# Substitutions in a minibinder against a Sporosarcina replication protein

The target is a replication protein from Sporosarcina, possibly a single domain of it.

Target sequence: MYLLLDEPSFTVQTTIVMEIGFNEAFLLQHLHYRSLISTNKRDGYTWVYKTYEDWKEEIPFWSLNKIRRTIYSLESQGYLISNSSYNKMKIDRTKWYRVDYTKPIFLTQNGTLDVSN

Starting minibinder, 73 residues: EEEDAKYRKIAKKAALNLLYQVAEATNLSKEEVEKLKSAIVSGFKKAKNEDEADEVQEKFLHIFKEIYEKAKQ

A model of the two together, with the target as the first chain:
């Protein structure tokens, strides 16, 4: 998935990979794509919920340990936000995930989003 | 095992793709690109498992970051 073909605007992908790493960029891109079709809205955000087993099913060529490490890395860098408070039951191991689109690297992609006005 | 081999193949393709993107953005010479391409291919050929493949990716990511920073002023 993170092996997207060259496009006219490939600087964005290059910048993301160089900023956060190959594995992090791949998982974050995957989460972004899932977010585009998600209908799970809470607190003004669109969320994607899944267990670690769901992640493994979707990325079968990674070990579970790599999935966990990559999610923790993205959380620690502030690119991925996770939440368990929306779960109805305490034993529910599902987490709710979203991309933090307010990170500076995303705000300059269009060049006119936040400062040109 | 088989999952590790699949990951190594995917990781190598990602590194090569990033090389070509960096080369275009920074106007690397043909000689520099071929040298880096050969080093990437060799590095992933030697990687025995998932962790070693990740180490190869991190090595070349640092190299690409240096190239990009030098070119950007």
């Amino acid at each position: 998935m993170y092996l997207l073909l060259d496009e006219p605007s490939f600087t964005v992908q290059t910048t993301i990979v160089m900023e956060i790493g190959f594995n992090e960029a791949f998982l974050l891109q995957h989460l972004h794509y899932r977010s585009l079709i998600s209908t799970n809205k809470r607190d003004g955000y669109t969320w994607v919920y899944k267990t670690y087993e769901d992640w493994k099913e979707e990325i079968p060529f990674w070990s579970l340990n790599k999935i966990r490490r990559t999610i923790y890395s993205l959380e620690s860098q502030g690119y991925l936000i996770s939440n368990s408070s929306y779960n109805k039951m305490k034993i529910d191991r599902t987490k709710w995930y979203r991309v933090d689109y307010t990170k500076p690297i995303f705000l300059t992609q269009n060049g006119t989003l936040d400062v040109s006005n | 095992e088989e999952e590790d081999a699949k990951y190594r193949k995917i990781a190598k393709k990602a590194a090569l793709n990033l090389l070509y993107q960096v080369a275009e953005a920074t106007n690397l010479s043909k000689e520099e690109v071929e040298k880096l391409k050969s080093a990437i291919v060799s590095g992933f050929k030697k990687a025995k498992n998932e962790d070693e493949a990740d180490e190869v990716q991190e090595k070349f990511l640092h190299i690409f970051k240096e190239i990009y920073e030098k070119a950007k002023q």

The target's site combines helical residues T14, V17, M18, F22, N23, F26, K66 and R69 with loop residues G21 and P60 to S63. Binder helices 1 and 3 face it.

All structures and outcomes here are computer predictions, not measurements. Each mutant carries substitutions in the binder and is compared with the parent, the best design so far.

## Y7G + I10V

In helix 1, Y7 hydrogen-bonds to target N23 and rests on W62 and K66, while I10 meets target F61. What happens when both shrink?

Result: A predicted gain, and this becomes the parent. The pose shifts, with V10 still on target F61 and G7 grazing it. Less bulk may let the helix settle differently.

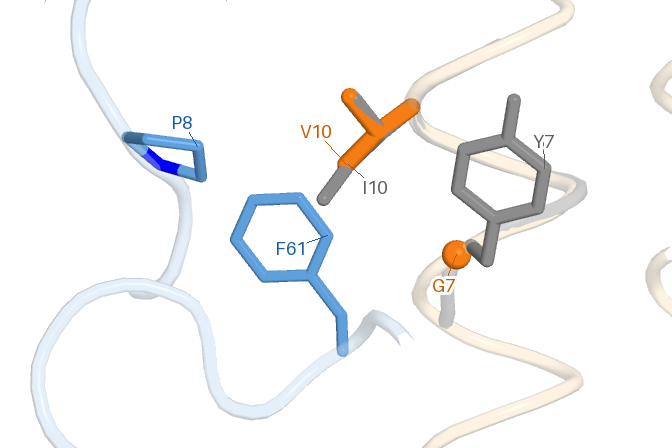
Y7G + I10V near target P8 and F61, with the old binder overlaid on the new pose, old side chains gray, new ones orange and target residues blue. Throughout, dashed lines are the polar contacts of just the one model drawn; the text follows the consensus of the predictions, so the two can differ.

## A15V + Y68Q

A15 in helix 1 brushes target F22, and Y68 in helix 3 lies against target M18. How does enlarging one and trimming the other fare?

Result: The mutant comes out ahead in the prediction and is carried forward. V15 packs against target F22, Q68 only skims T14 and M18, and binder Q57 gains a hydrogen bond to target N23. Fuller nonpolar cover of F22 may contribute.

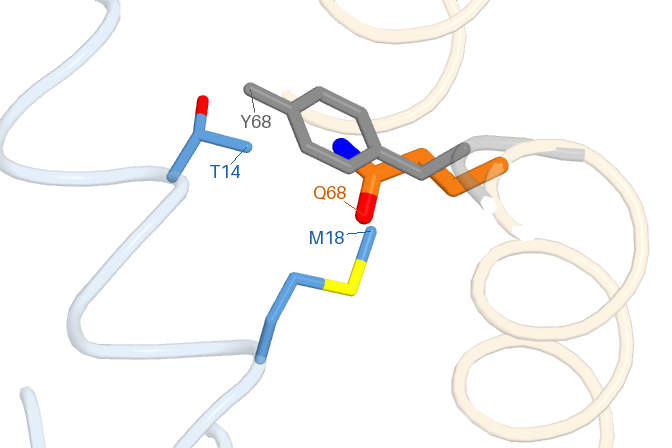
Y68Q beside target T14 and M18.

## Q21M + E50W

Q21 in helix 1 touches target F10 and hydrogen-bonds to T14. E50 in helix 3 hydrogen-bonds to target S63 and meets K66. What do hydrophobic replacements do?

Result: A large predicted loss. M21 touches target T14 without bonding, and W50 trades the S63 bonds for packing on F61 and W62 and a bond to F61's backbone. Binder E3, V10 and L61 lose contacts, suggesting a disturbed fit.

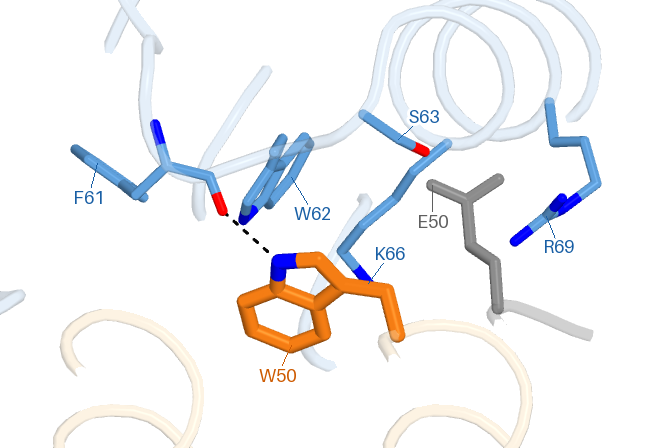
E50W among target F61, W62, S63, K66 and R69.

## V22L + F64S

V22 in helix 1 grazes target M18, and F64 in helix 3 presses against it. What follows from leucine and serine here?

Result: The pair is computed to be very unfavorable, with no reliable pose. Serine may leave M18 uncovered, or leucine may crowd the binder's helices.

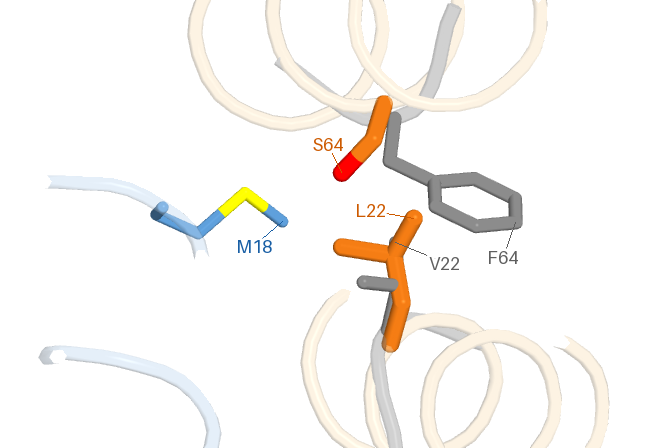
V22L + F64S near target M18, overlaid on the parent's pose.

## Q57L + Q68R

In helix 3, Q57 lies on target F22 and hydrogen-bonds to N23, while Q68 skims target T14 and M18. How do leucine and arginine compare?

Result: They are predicted to destabilize the complex severely, leaving its arrangement uncertain. Leucine's side chain cannot bond to N23, though the arginine could also be responsible.

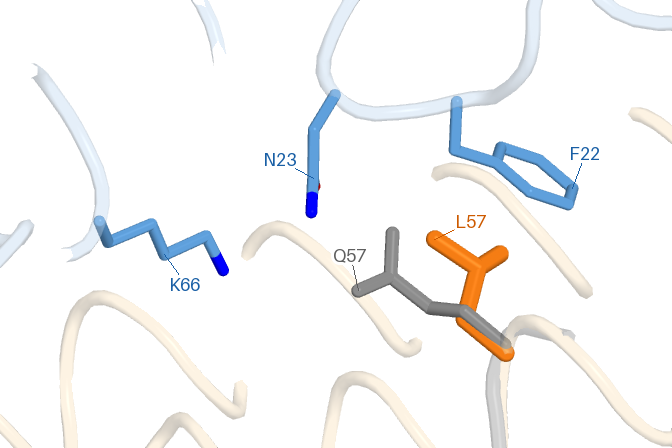
Q57L near target F22, N23 and K66, overlaid on the parent's pose.

## G7P + K65E

G7 in helix 1 lightly touches target F61. K65 in helix 3 rests on target M18 and hydrogen-bonds to its backbone. What comes of a proline and a reversed charge?

Result: The mutant falls far behind in the prediction, with no convincing placement. Proline may distort helix 1, and glutamate cannot donate lysine's hydrogen bond.

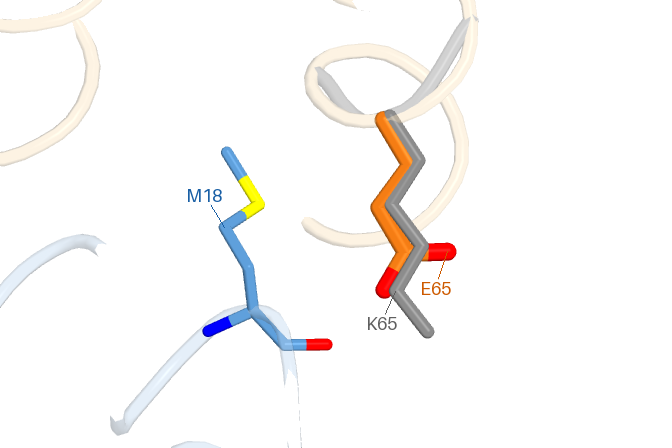
K65E near target M18, overlaid on the parent's pose.

## L18V + A25M

In helix 1, L18 contacts target T14 and F22, while A25 has no lasting target contact. What do valine and methionine bring?

Result: The pair is expected to help and becomes the parent. V18 adds target V17 to those contacts, binder Q21 packs on target T14, and M25 stays off the interface. Compact valine may nest better, although methionine could act indirectly.

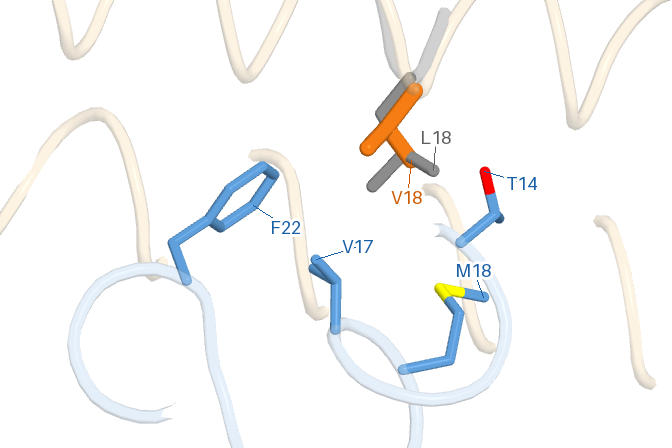
L18V among target T14, V17, M18 and F22.

## V10D + Q68L

V10 in helix 1 sits on target F61, and Q68 in helix 3 now rests on target M18. How do aspartate and leucine fare?

Result: A steep predicted loss, without a dependable pose. A charge against the nonpolar F61 ring is a likely cost, though leucine's share is unknown.

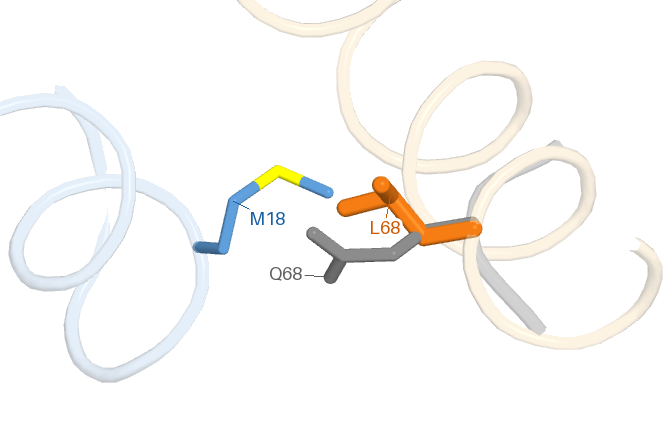
Q68L near target M18, overlaid on the parent's pose.

## E3P + K6R

Early in helix 1, E3 meets target P60 and K6 brushes target F61. What do proline and arginine change?

Result: The prediction is about level, so the parent stays. R6 packs on target F61, while P3 only grazes P60 and F61. These changes may offset each other.

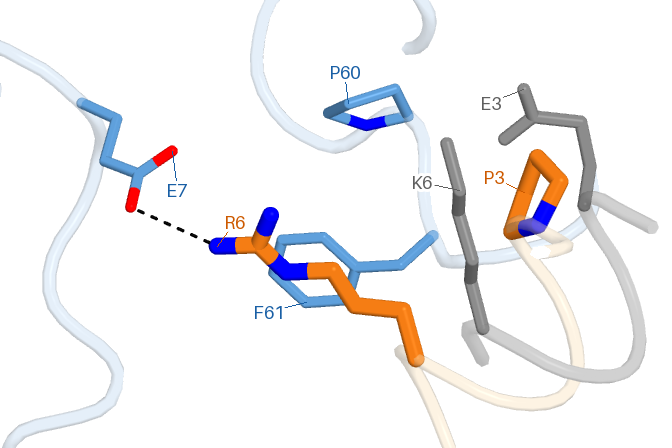
E3P + K6R near target E7, P60 and F61.

## V10I + S38I

V10 in helix 1 contacts target F61, and S38 in helix 2 lies off the interface. What is the effect of isoleucine at both?

Result: The pair is computed to be roughly neutral and is not kept. I10 reaches target F10 as well as F61, while I38 makes no steady contact. Either branched side chain seems to suit binder position 10.

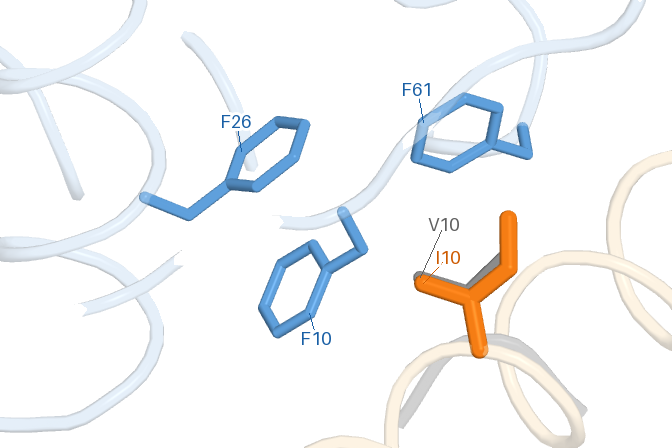
V10I among target F10, F26 and F61.

## V18L + K65E

V18 in helix 1 nestles against target T14, V17 and F22, and K65 in helix 3 lies on target M18. What happens with leucine and glutamate?

Result: They are expected to hurt badly, and no trustworthy pose emerges. Earlier parents accommodated L18, whereas K65E has now appeared in two large predicted losses, making it the likelier cause.

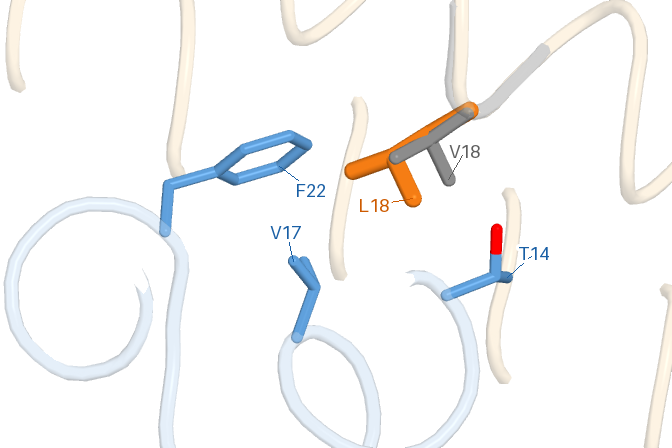
V18L near target T14, V17 and F22, overlaid on the parent's pose.

## D54K + K65R

In helix 3, D54 hydrogen-bonds to target N23 and forms salt bridges with K66 and R69. K65 touches target M18. How do lysine and arginine compare?

Result: The pair is computed to be strongly unfavorable, with the pose unresolved. K54 would face two positive target residues, so repulsion is plausible, though R65 may contribute.

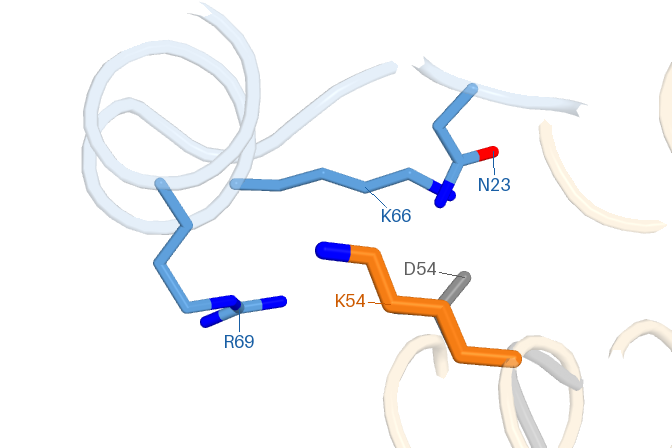
D54K near target N23, K66 and R69, overlaid on the parent's pose.

## Y20L + D54Q

Y20 in helix 1 makes no steady target contact, while D54 engages target N23, K66 and R69. What follows from leucine and an uncharged amide?

Result: Predicted binding hardly moves, and the parent stands. L20 remains off the interface. Q54 keeps the bond to target N23 but loses both salt bridges, suggesting that they are dispensable here.

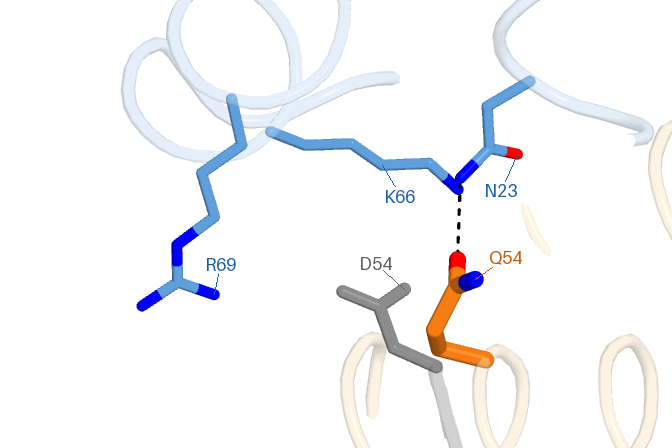
D54Q beside target N23, K66 and R69.

## V15W + D54E

V15 in helix 1 rests on target F22, and D54 links target N23, K66 and R69. What happens when both grow?

Result: The mutant comes out far behind in the prediction. W15 reaches target V17 and F22, and E54 keeps the salt bridges but loses N23. Binder Q21 gains a bond to target T14, yet binder V18, E50 and L61 lose contacts. Tryptophan's bulk or the missing N23 bond could be responsible.

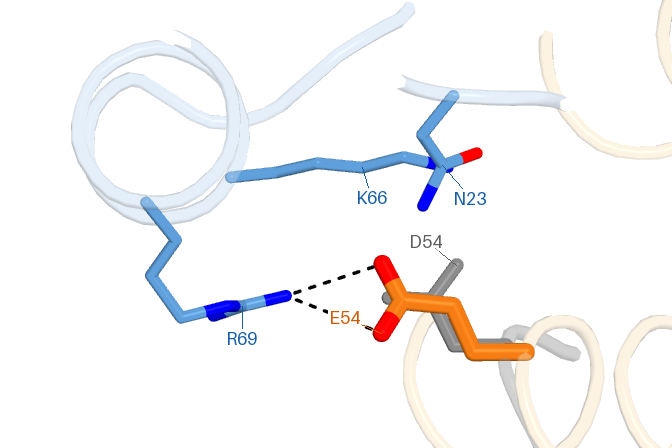
D54E beside target N23, K66 and R69.

## E50N + D54H

In helix 3, E50 hydrogen-bonds to target S63, and D54 bonds to target N23, K66 and R69. How do asparagine and histidine fare?

Result: A large predicted loss, with no credible pose. Removing both acids may leave the target's positive patch unpartnered, or the new shapes may miss the hydrogen bonds.

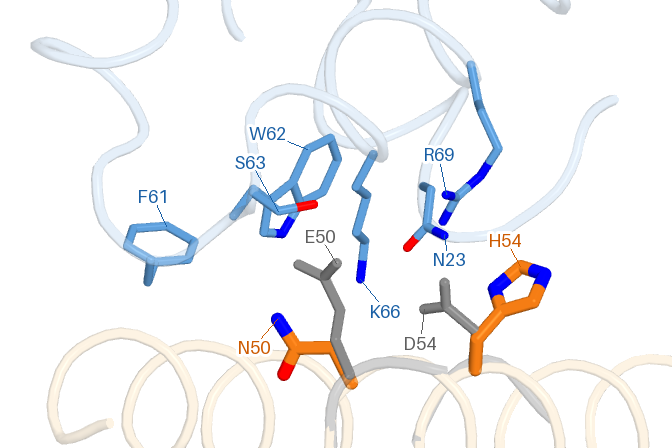
E50N + D54H near target N23, S63, K66 and R69, overlaid on the parent's pose.

## Q21R + E24H

In helix 1, Q21 lies against target T14, while E24 has no lasting target contact. What do arginine and histidine do?

Result: The prediction is essentially unchanged, and the parent is retained. R21 also rests on target T14, and H24 stays off the interface. Another long polar side chain apparently serves equally well.

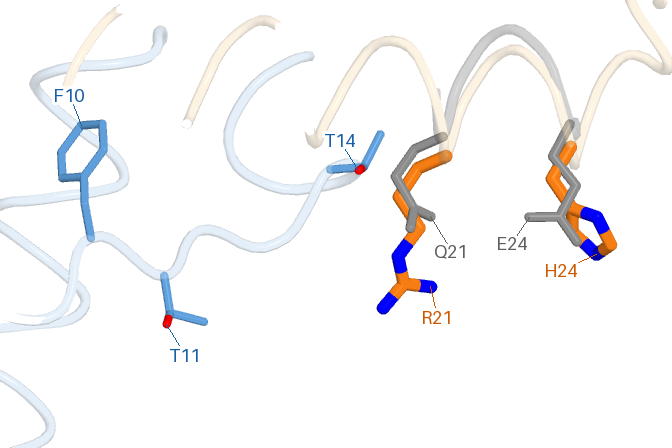
Q21R + E24H near target F10, T11 and T14.

## Q21M + E24F

Again Q21 touches target T14, and E24 makes no steady contact. What do methionine and phenylalanine do?

Result: They are predicted to destabilize the complex greatly, leaving no reliable pose. Both Q21M mutants fare poorly in the prediction, hinting that this position prefers polarity, but the contacts do not settle the cause.

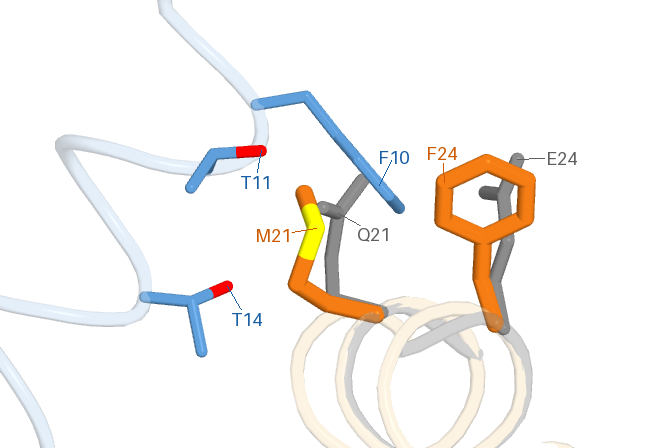
Q21M + E24F near target F10, T11 and T14, overlaid on the parent's pose.

## Y7G + I10V + A15V + L18V + A25M + Y68Q

The best design carries these six substitutions. It comes out far ahead of the start in the prediction, with a confidently modelled interface.

Final sequence: EEEDAKGRKVAKKAVLNVLYQVAEMTNLSKEEVEKLKSAIVSGFKKAKNEDEADEVQEKFLHIFKEIQEKAKQ

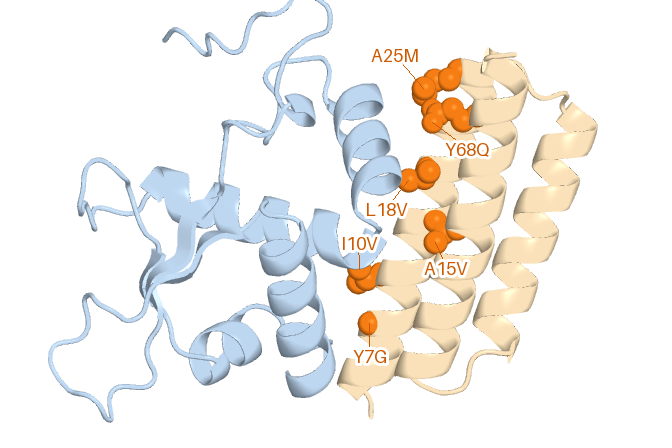
The final complex, with the target pale blue, the binder pale orange and substituted side chains as orange spheres.

## What this target wants from a binder

The predictions favor compact nonpolar side chains on binder helix 1: valine or isoleucine at position 10 against target F61, and A14, V15 and V18 around target F22. Small G7 accompanies this fit, and a long polar residue at 21 suits target T14. On helix 3, binder L61 and F64 cover target M18 and F22, with K65 and Q68 also against M18.

They also favor hydrogen-bonding partners: binder E50 for target S63, and binder Q57 and either D54 or Q54 for target N23.

Because substitutions come in pairs, individual blame is uncertain. Still, the predictions argue against tryptophan at binder positions 15 and 50, proline at 7, acids at 10 and 65, methionine at 21, lysine at 54, and giving up F64 or the hydrogen bonds to target N23 and S63.